Interviewer: A tyrosine stands out on a helix of our target, an MGMT family protein from Vibrio. Facing it is an 87-residue minibinder.

The target sequence is: MQSTTKALLKQKFLESVFTVVYAIPSGKVSTYGDVARIAGYPGYARHVGKALSGLPTDSKLPWFRVINSQGKISLQGSDYQRQYQELINDGIAVSSSGKVSLRQYRWEP

The starting design is: MKLSKKEKIEKEKKELIKEFEKYEKKIKSGKLNESELESIKDGLYHDMGKFLRNVGLSNLSAEEIKELFEFTFQLMSRLKKLIEEKQ

Predicted complex (target, then binder):
């Protein structure tokens, strides 16, 4: 019974997170903390990161619009390159160090 | 002419339900392969995101936002059950 209740709570968390990420408009970004807070789970930024890292590579979810609280791409290697390119394609300026202006691009729902 | 907050929410809910019903019909047709069934979940998530954007969260209380998420959760849960029955 407790494992079924825990699984339902996790399912509600994931559904809320995915819905928020899909709501991020083109040309805008959110932080992991923003996504968690908007989804109704303040303080769950790391869980948002885990949820997004588990997506298949062909996912249509706009995971690339989620960055860290410093305004940077925190992924490494080929994942960094994929997010960098997706942000550029989305019309979002990214510096050579992987920095995005939160002042300019942060979604304010 | 401006819609009230309540009228705007009800309009957007009706639009999302229409999209859900299209997905439901596609799943029940039996014509979709496994990959296409998985893609339908992504489609509904996309439509739910559009729903939230069109409603606009800035004018809503925390309770109202919670109700919107519960509504979307129930639709996705129903869709997932339909997909599981076809797999």
């Amino acid at each position: 019974m407790q494992s079924t209740t825990k699984a339902l709570l996790k399912q509600k968390f994931l559904e809320s997170v995915f819905t928020v990420v899909y709501a991020i408009p083109s040309g805008k970004v959110s932080t992991y903390g923003d996504v968690a807070r908007i989804a109704g789970y303040p303080g769950y930024a790391r869980h948002v990161g885990k949820a997004l890292s588990g997506l298949p590579t062909d996912s249509k979810l706009p995971w690339f619009r989620v960055i860290n609280s410093q305004g940077k791409i925190s992924l490494q290697g080929s994942d960094y390159q994929r997010q960098y390119q997706e942000l550029i394609n989305d019309g979002i300026a990214v510096s050579s160090s992987g920095k995005v202006s939160l002042r300019q691009y942060r979604w304010e729902p | 002419m401006k819609l009230s907050k309540k009228e705007k929410i009800e309009k957007e809910k009706k639009e999302l339900i229409k999209e859900f019903e299209k997905y439901e019909k596609k799943i029940k047709s039996g014509k979709l392969n496994e990959s296409e069934l998985e893609s339908i979940k992504d489609g509904l998530y996309h439509d739910m995101g559009k729903f939230l954007r069109n409603v606009g969260l800035s004018n809503l209380s925390a309770e109202e936002i919670k109700e919107l998420f519960e509504f979307t959760f129930q639709l996705m849960s129903r869709l997932k059950k339909l997909i599981e029955e076809k797999q």

How do they meet?

Designer: Every structure and binding effect here is computed by a predictive model, and none is measured. That tyrosine is the target's Tyr22, and the binder's second helix lies against it and its neighbours. The third helix covers target residues including Lys12, Glu15 and Val20. Each design is compared with the baseline, the best one so far.

Interviewer: What happens when the binder's aspartate 42 is mutated to serine?

Designer: It ranks worse. Asp42, on the second helix, rests against the target's Lys60, whereas serine only grazes the target's Tyr22. Losing a negative charge beside a lysine may be the cost.

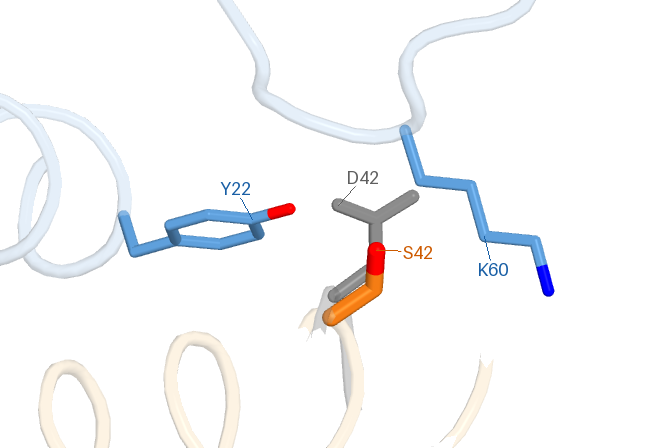
Aspartate 42 to serine, with the old side chain gray, the new one orange, and target residues Tyr22 and Lys60 blue. These views use one predicted model apiece and draw its polar contacts as dashes; the text counts only contacts that most of the models share.

Interviewer: And phenylalanine 69 to tyrosine, on the third helix?

Designer: That is predicted to weaken binding. Phe69 sits against the target's Ser16, Thr19, Val20 and Ala39. Tyrosine adds a hydrogen bond to the target's Ile38 backbone but loses Thr19. This largely nonpolar patch probably accommodates a plain ring more easily.

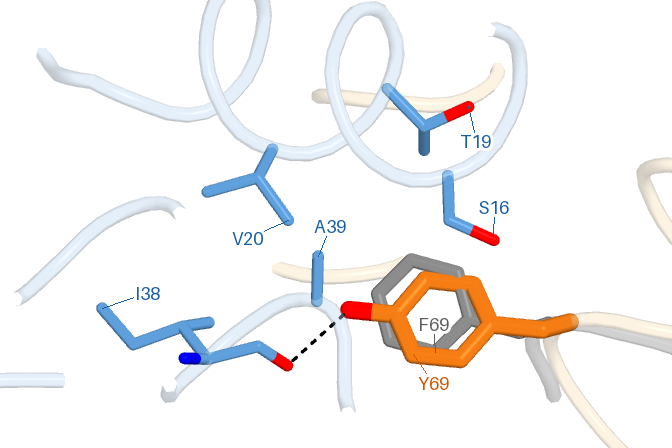
Phenylalanine 69 to tyrosine, with target residues Ser16, Thr19, Val20, Ile38 and Ala39.

Interviewer: What about methionine 48 to leucine, on the second helix?

Designer: It ranks about the same, so methionine stays. Either side chain just brushes the target's Thr19. The binder's Phe69 picks up contact with the target's Ile38, without evident benefit.

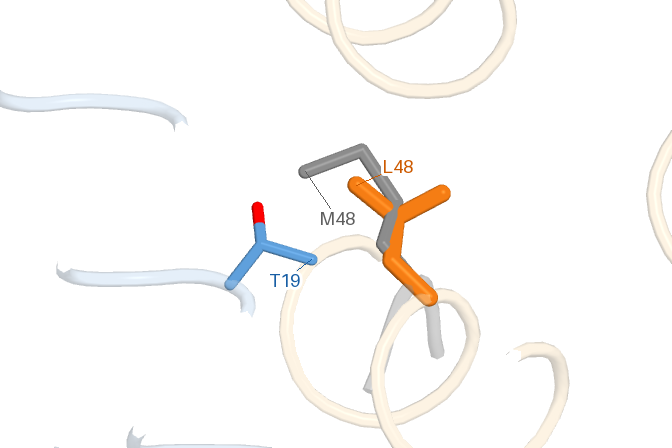
Methionine 48 to leucine, beside the target's Thr19.

Interviewer: How does aspartate 42 to glutamate fare?

Designer: It is predicted to bind more tightly and becomes the baseline. Position 42 trades contact with the target's Lys60 for a hydrogen bond to Tyr22, and the binder's Phe69 gains the target's Ile38. The extra methylene plausibly lets the carboxylate reach the tyrosine while preserving the charge.

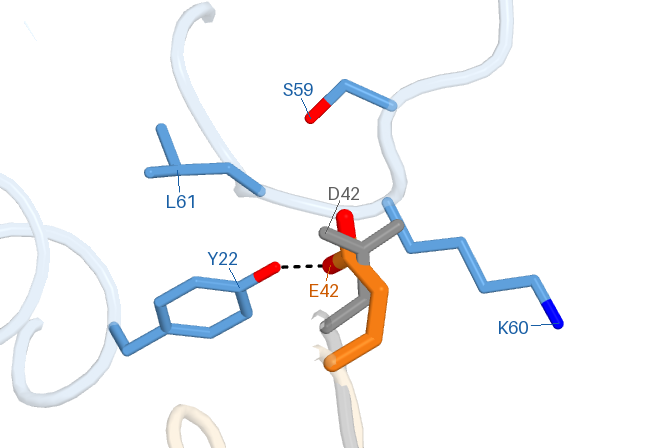
Aspartate 42 to glutamate, with target residues Tyr22, Ser59, Lys60 and Leu61.

Interviewer: On the third helix, what does lysine 80 to valine do?

Designer: It brings a predicted loss. Lys80 forms a salt bridge with the target's Glu15, while short, uncharged valine finds no lasting contact. Elsewhere, the binder's Glu42 switches its hydrogen bond from Tyr22 to the target's Lys60 backbone, and Phe69 lets go of the target's Ile38.

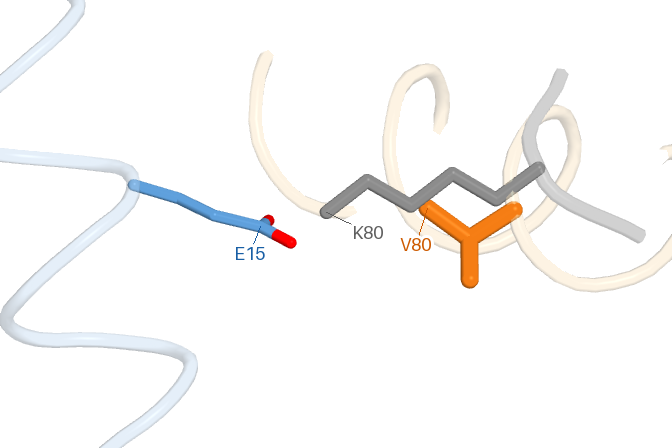
Lysine 80 to valine, beside the target's Glu15.

Interviewer: And phenylalanine 73 to isoleucine, on the same helix?

Designer: That ranks far worse. Phe73 spreads across the target's Leu8, Gln11, Lys12 and Glu15. With isoleucine, the binder cannot be placed reliably, so the new contacts are unknown. A side chain branching close to the backbone may be a poor substitute for a broad ring.

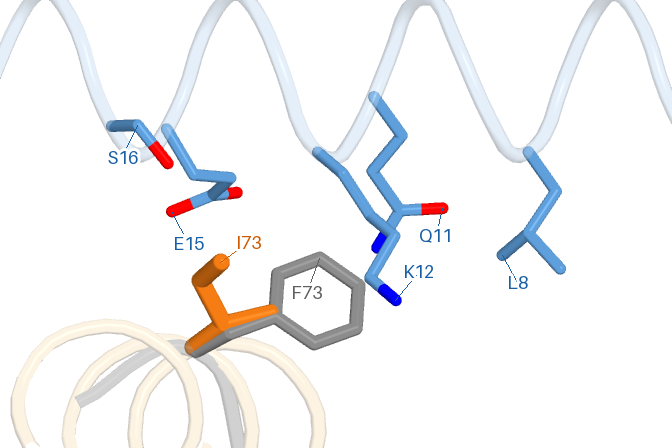
Phenylalanine 73 to isoleucine, with target residues Leu8, Gln11, Lys12 and Glu15.

Interviewer: What comes of glycine 49 to histidine, on the second helix?

Designer: A large predicted loss. Gly49 lightly touches the target's Thr19, Tyr22 and Ala23, and the histidine design has no dependable bound arrangement. The helices probably approach too closely here to admit a ring.

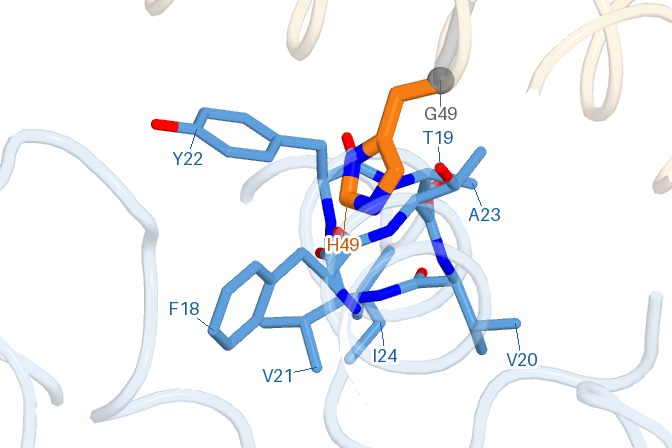
Glycine 49 to histidine, overlaid on the baseline's pose, with target residues Phe18 through Ile24.

Interviewer: One turn along, what about arginine 53 to threonine?

Designer: It is predicted to bind much more weakly. Arg53 hydrogen-bonds to the target's backbone at Tyr22 and Ala23 and leans on Ala23 and Pro25. With threonine, the binder's placement is uncertain. Carbonyls near a helix end often have room for hydrogen-bond donors, and threonine is presumably too short to reach them.

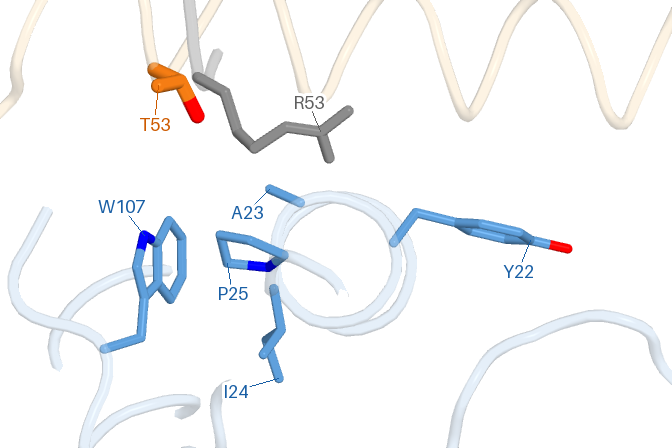
Arginine 53 to threonine, with target residues Tyr22, Ala23, Ile24, Pro25 and Trp107.

Interviewer: How about phenylalanine 73 to arginine?

Designer: It ranks worse. Of the ring's partners on the target, arginine keeps only Lys12. It adds a hydrogen bond to Ser16, but its positive charge probably repels that lysine. The binder also loses Glu70's salt bridge to Lys12 and Met76's contact with the target's Glu15.

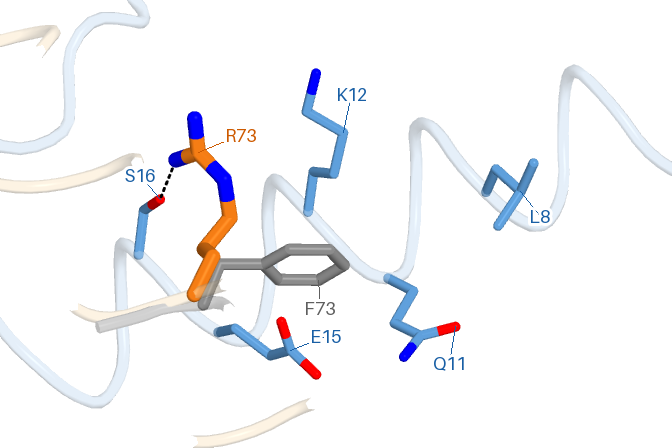
Phenylalanine 73 to arginine, with target residues Lys12, Glu15 and Ser16.

Interviewer: And phenylalanine 73 to leucine?

Designer: The predicted loss is large. Leucine retains only the target's Glu15. The binder's Glu70 loses its salt bridge, and its Leu52 and Arg53 stop packing against the target's Ala23, although Met48 settles onto the target's Thr19. Hydrophobicity alone seems insufficient here.

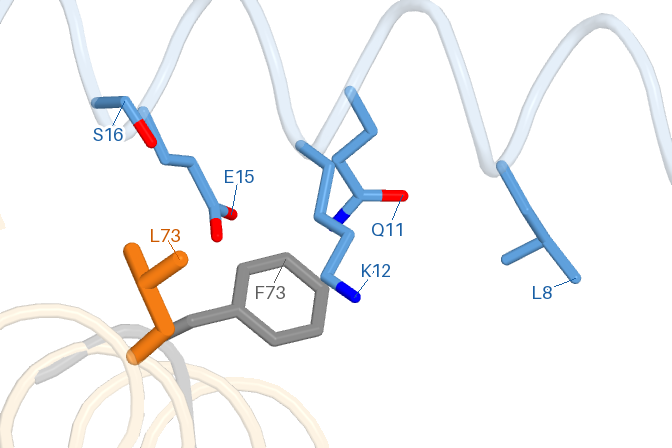
Phenylalanine 73 to leucine, with target residues Leu8, Gln11, Lys12 and Glu15.

Interviewer: What does glutamate 42 to glutamine do?

Designer: It is predicted to weaken binding, so glutamate stays. Both hydrogen-bond to the target's Tyr22, so the contacts don't explain the difference. A preference for negative charge near the target's Lys60 would fit both this and the serine result.

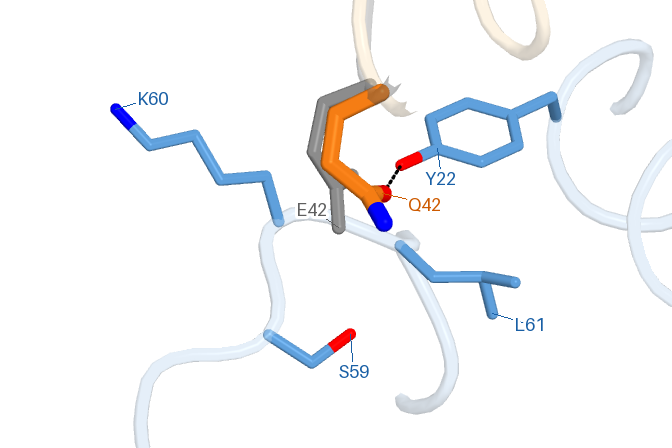
Glutamate 42 to glutamine, with target residues Tyr22 and Lys60.

Interviewer: What about tyrosine 45 to leucine, on the second helix?

Designer: It ranks far better and joins Glu42 in the baseline. Tyr45 lies against the target's Glu15, Phe18 and Tyr22, hydrogen-bonding to Glu15. Leucine keeps only the aromatic partners. Lost contacts alone don't explain a gain, but a smaller nonpolar side chain may fit those rings better and leave Glu15 less crowded.

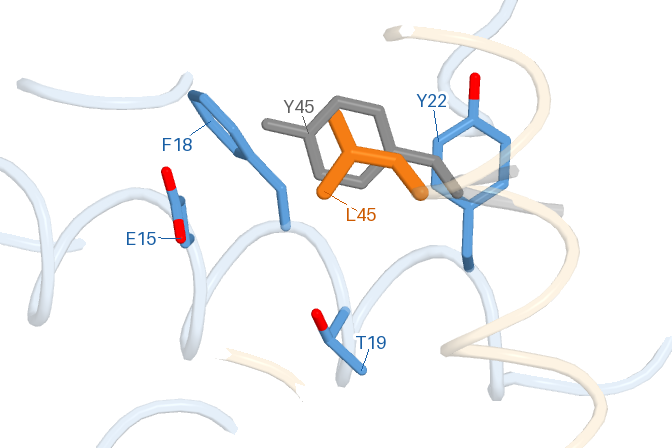
Tyrosine 45 to leucine, with target residues Glu15, Phe18, Thr19 and Tyr22.

Interviewer: And leucine 45 to isoleucine?

Designer: That is predicted to bind far more weakly. Isoleucine still meets the target's Phe18 and Tyr22, but the binder's Phe73 loses the target's Leu8 and Gln11, and Glu70's bridge to the target's Lys12 breaks. Branching nearer the backbone may shift how the helices sit.

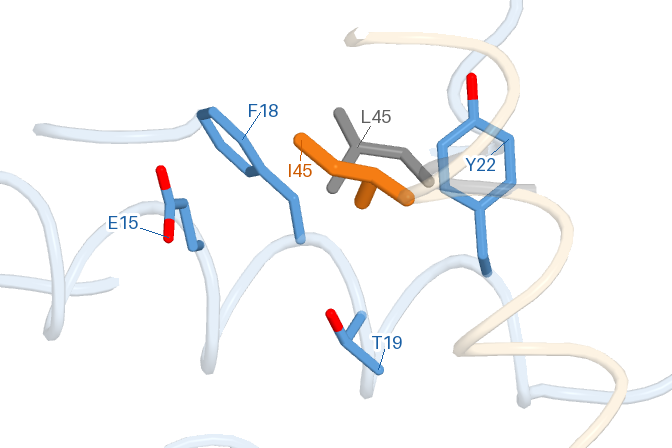
Leucine 45 to isoleucine, with target residues Phe18 and Tyr22.

Interviewer: How does methionine 48 to glycine turn out?

Designer: It ranks worse. In this baseline Met48 rests on the target's Thr19, which glycine hardly reaches, although the binder's Leu45 gains contact with the target's Glu15. Lost packing and glycine's tendency to loosen helices could both contribute.

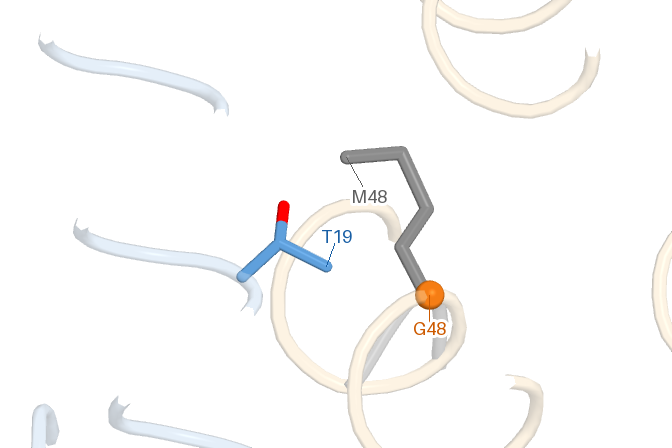
Methionine 48 to glycine, beside the target's Thr19.

Interviewer: What happens with phenylalanine 73 to histidine?

Designer: It is predicted to strengthen binding and is carried forward. Histidine gives up the target's Leu8 and Gln11, lies against Lys12 and Ser16, and hydrogen-bonds to Glu15 and Ser16. The binder's Glu70 loses its salt bridge. Unlike isoleucine, leucine or arginine, histidine preserves an aromatic ring, and its nitrogens probably suit this polar patch.

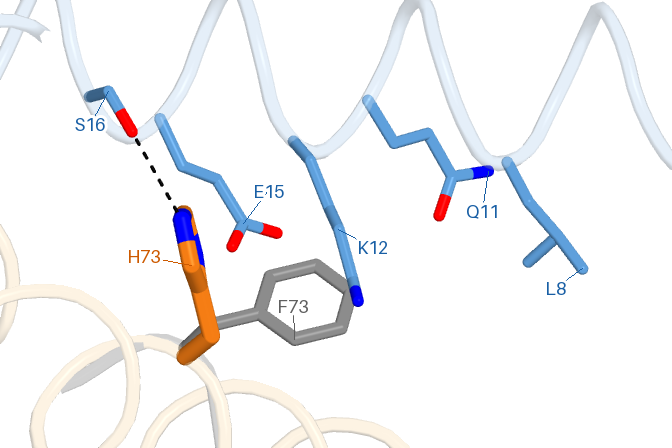
Phenylalanine 73 to histidine, with target residues Lys12, Glu15 and Ser16.

Interviewer: And lysine 80 to glycine?

Designer: That ranks far worse, so lysine stays. The salt bridge to the target's Glu15 disappears, and glycine makes no persistent contact. As with valine, the missing charge pair is a likely cause, and glycine may also destabilize the third helix.

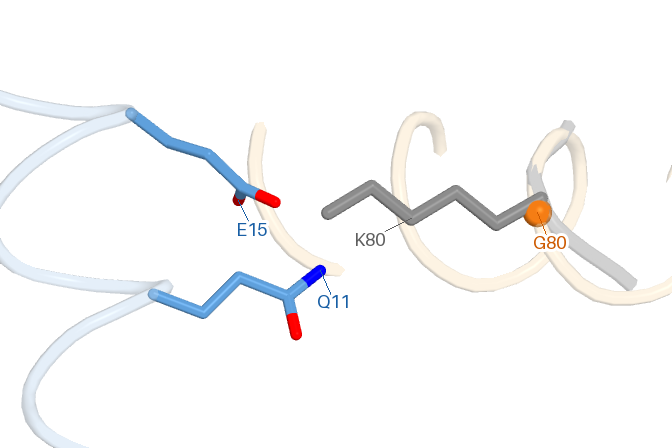
Lysine 80 to glycine, with target residues Gln11 and Glu15.

Interviewer: Which design comes out best overall?

Designer: The one combining aspartate 42 to glutamate, tyrosine 45 to leucine and phenylalanine 73 to histidine. It ranks far better than the start, and its interface is predicted with confidence.

Its sequence is: MKLSKKEKIEKEKKELIKEFEKYEKKIKSGKLNESELESIKEGLLHDMGKFLRNVGLSNLSAEEIKELFEFTHQLMSRLKKLIEEKQ

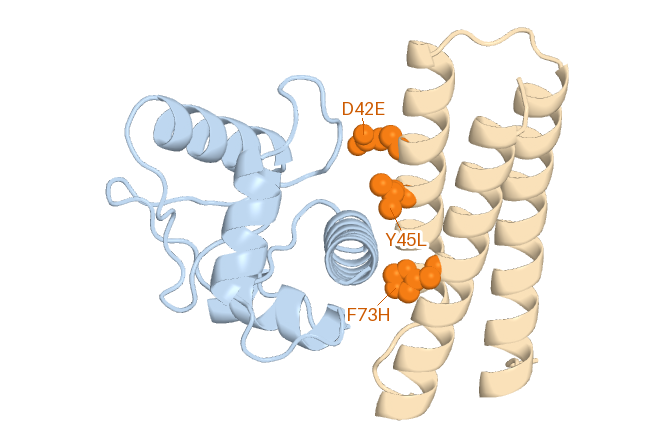
The whole final complex, with the target pale blue, the binder pale orange, and side chains that differ from the start as orange spheres.

Interviewer: So what does this target want from a binder?

Designer: On the binder's second helix, the predictions favor glutamate at 42, reaching the target's Tyr22, and leucine at 45, against Phe18 and Tyr22. They favor methionine or leucine at 48, glycine at 49 where the helices approach, and arginine at 53 to hydrogen-bond to the target's backbone.

On the third helix, they favor phenylalanine at 69 for the target's patch around Val20, histidine's polar ring at 73 for Glu15 and Ser16, and lysine at 80 to pair with Glu15. The binder's His46, Leu52, Leu57 and Met76 also touch the target, but no mutation tests them.

The predictions disfavor removing the charge at 42 or 80, adding bulk at 49 or a hydroxyl at 69, and shortening 53. They also count against isoleucine at 45, glycine at 48, and aliphatic or arginine side chains at 73. An added hydrogen bond does not guarantee a predicted gain, apparently because shape and charge must suit the site too.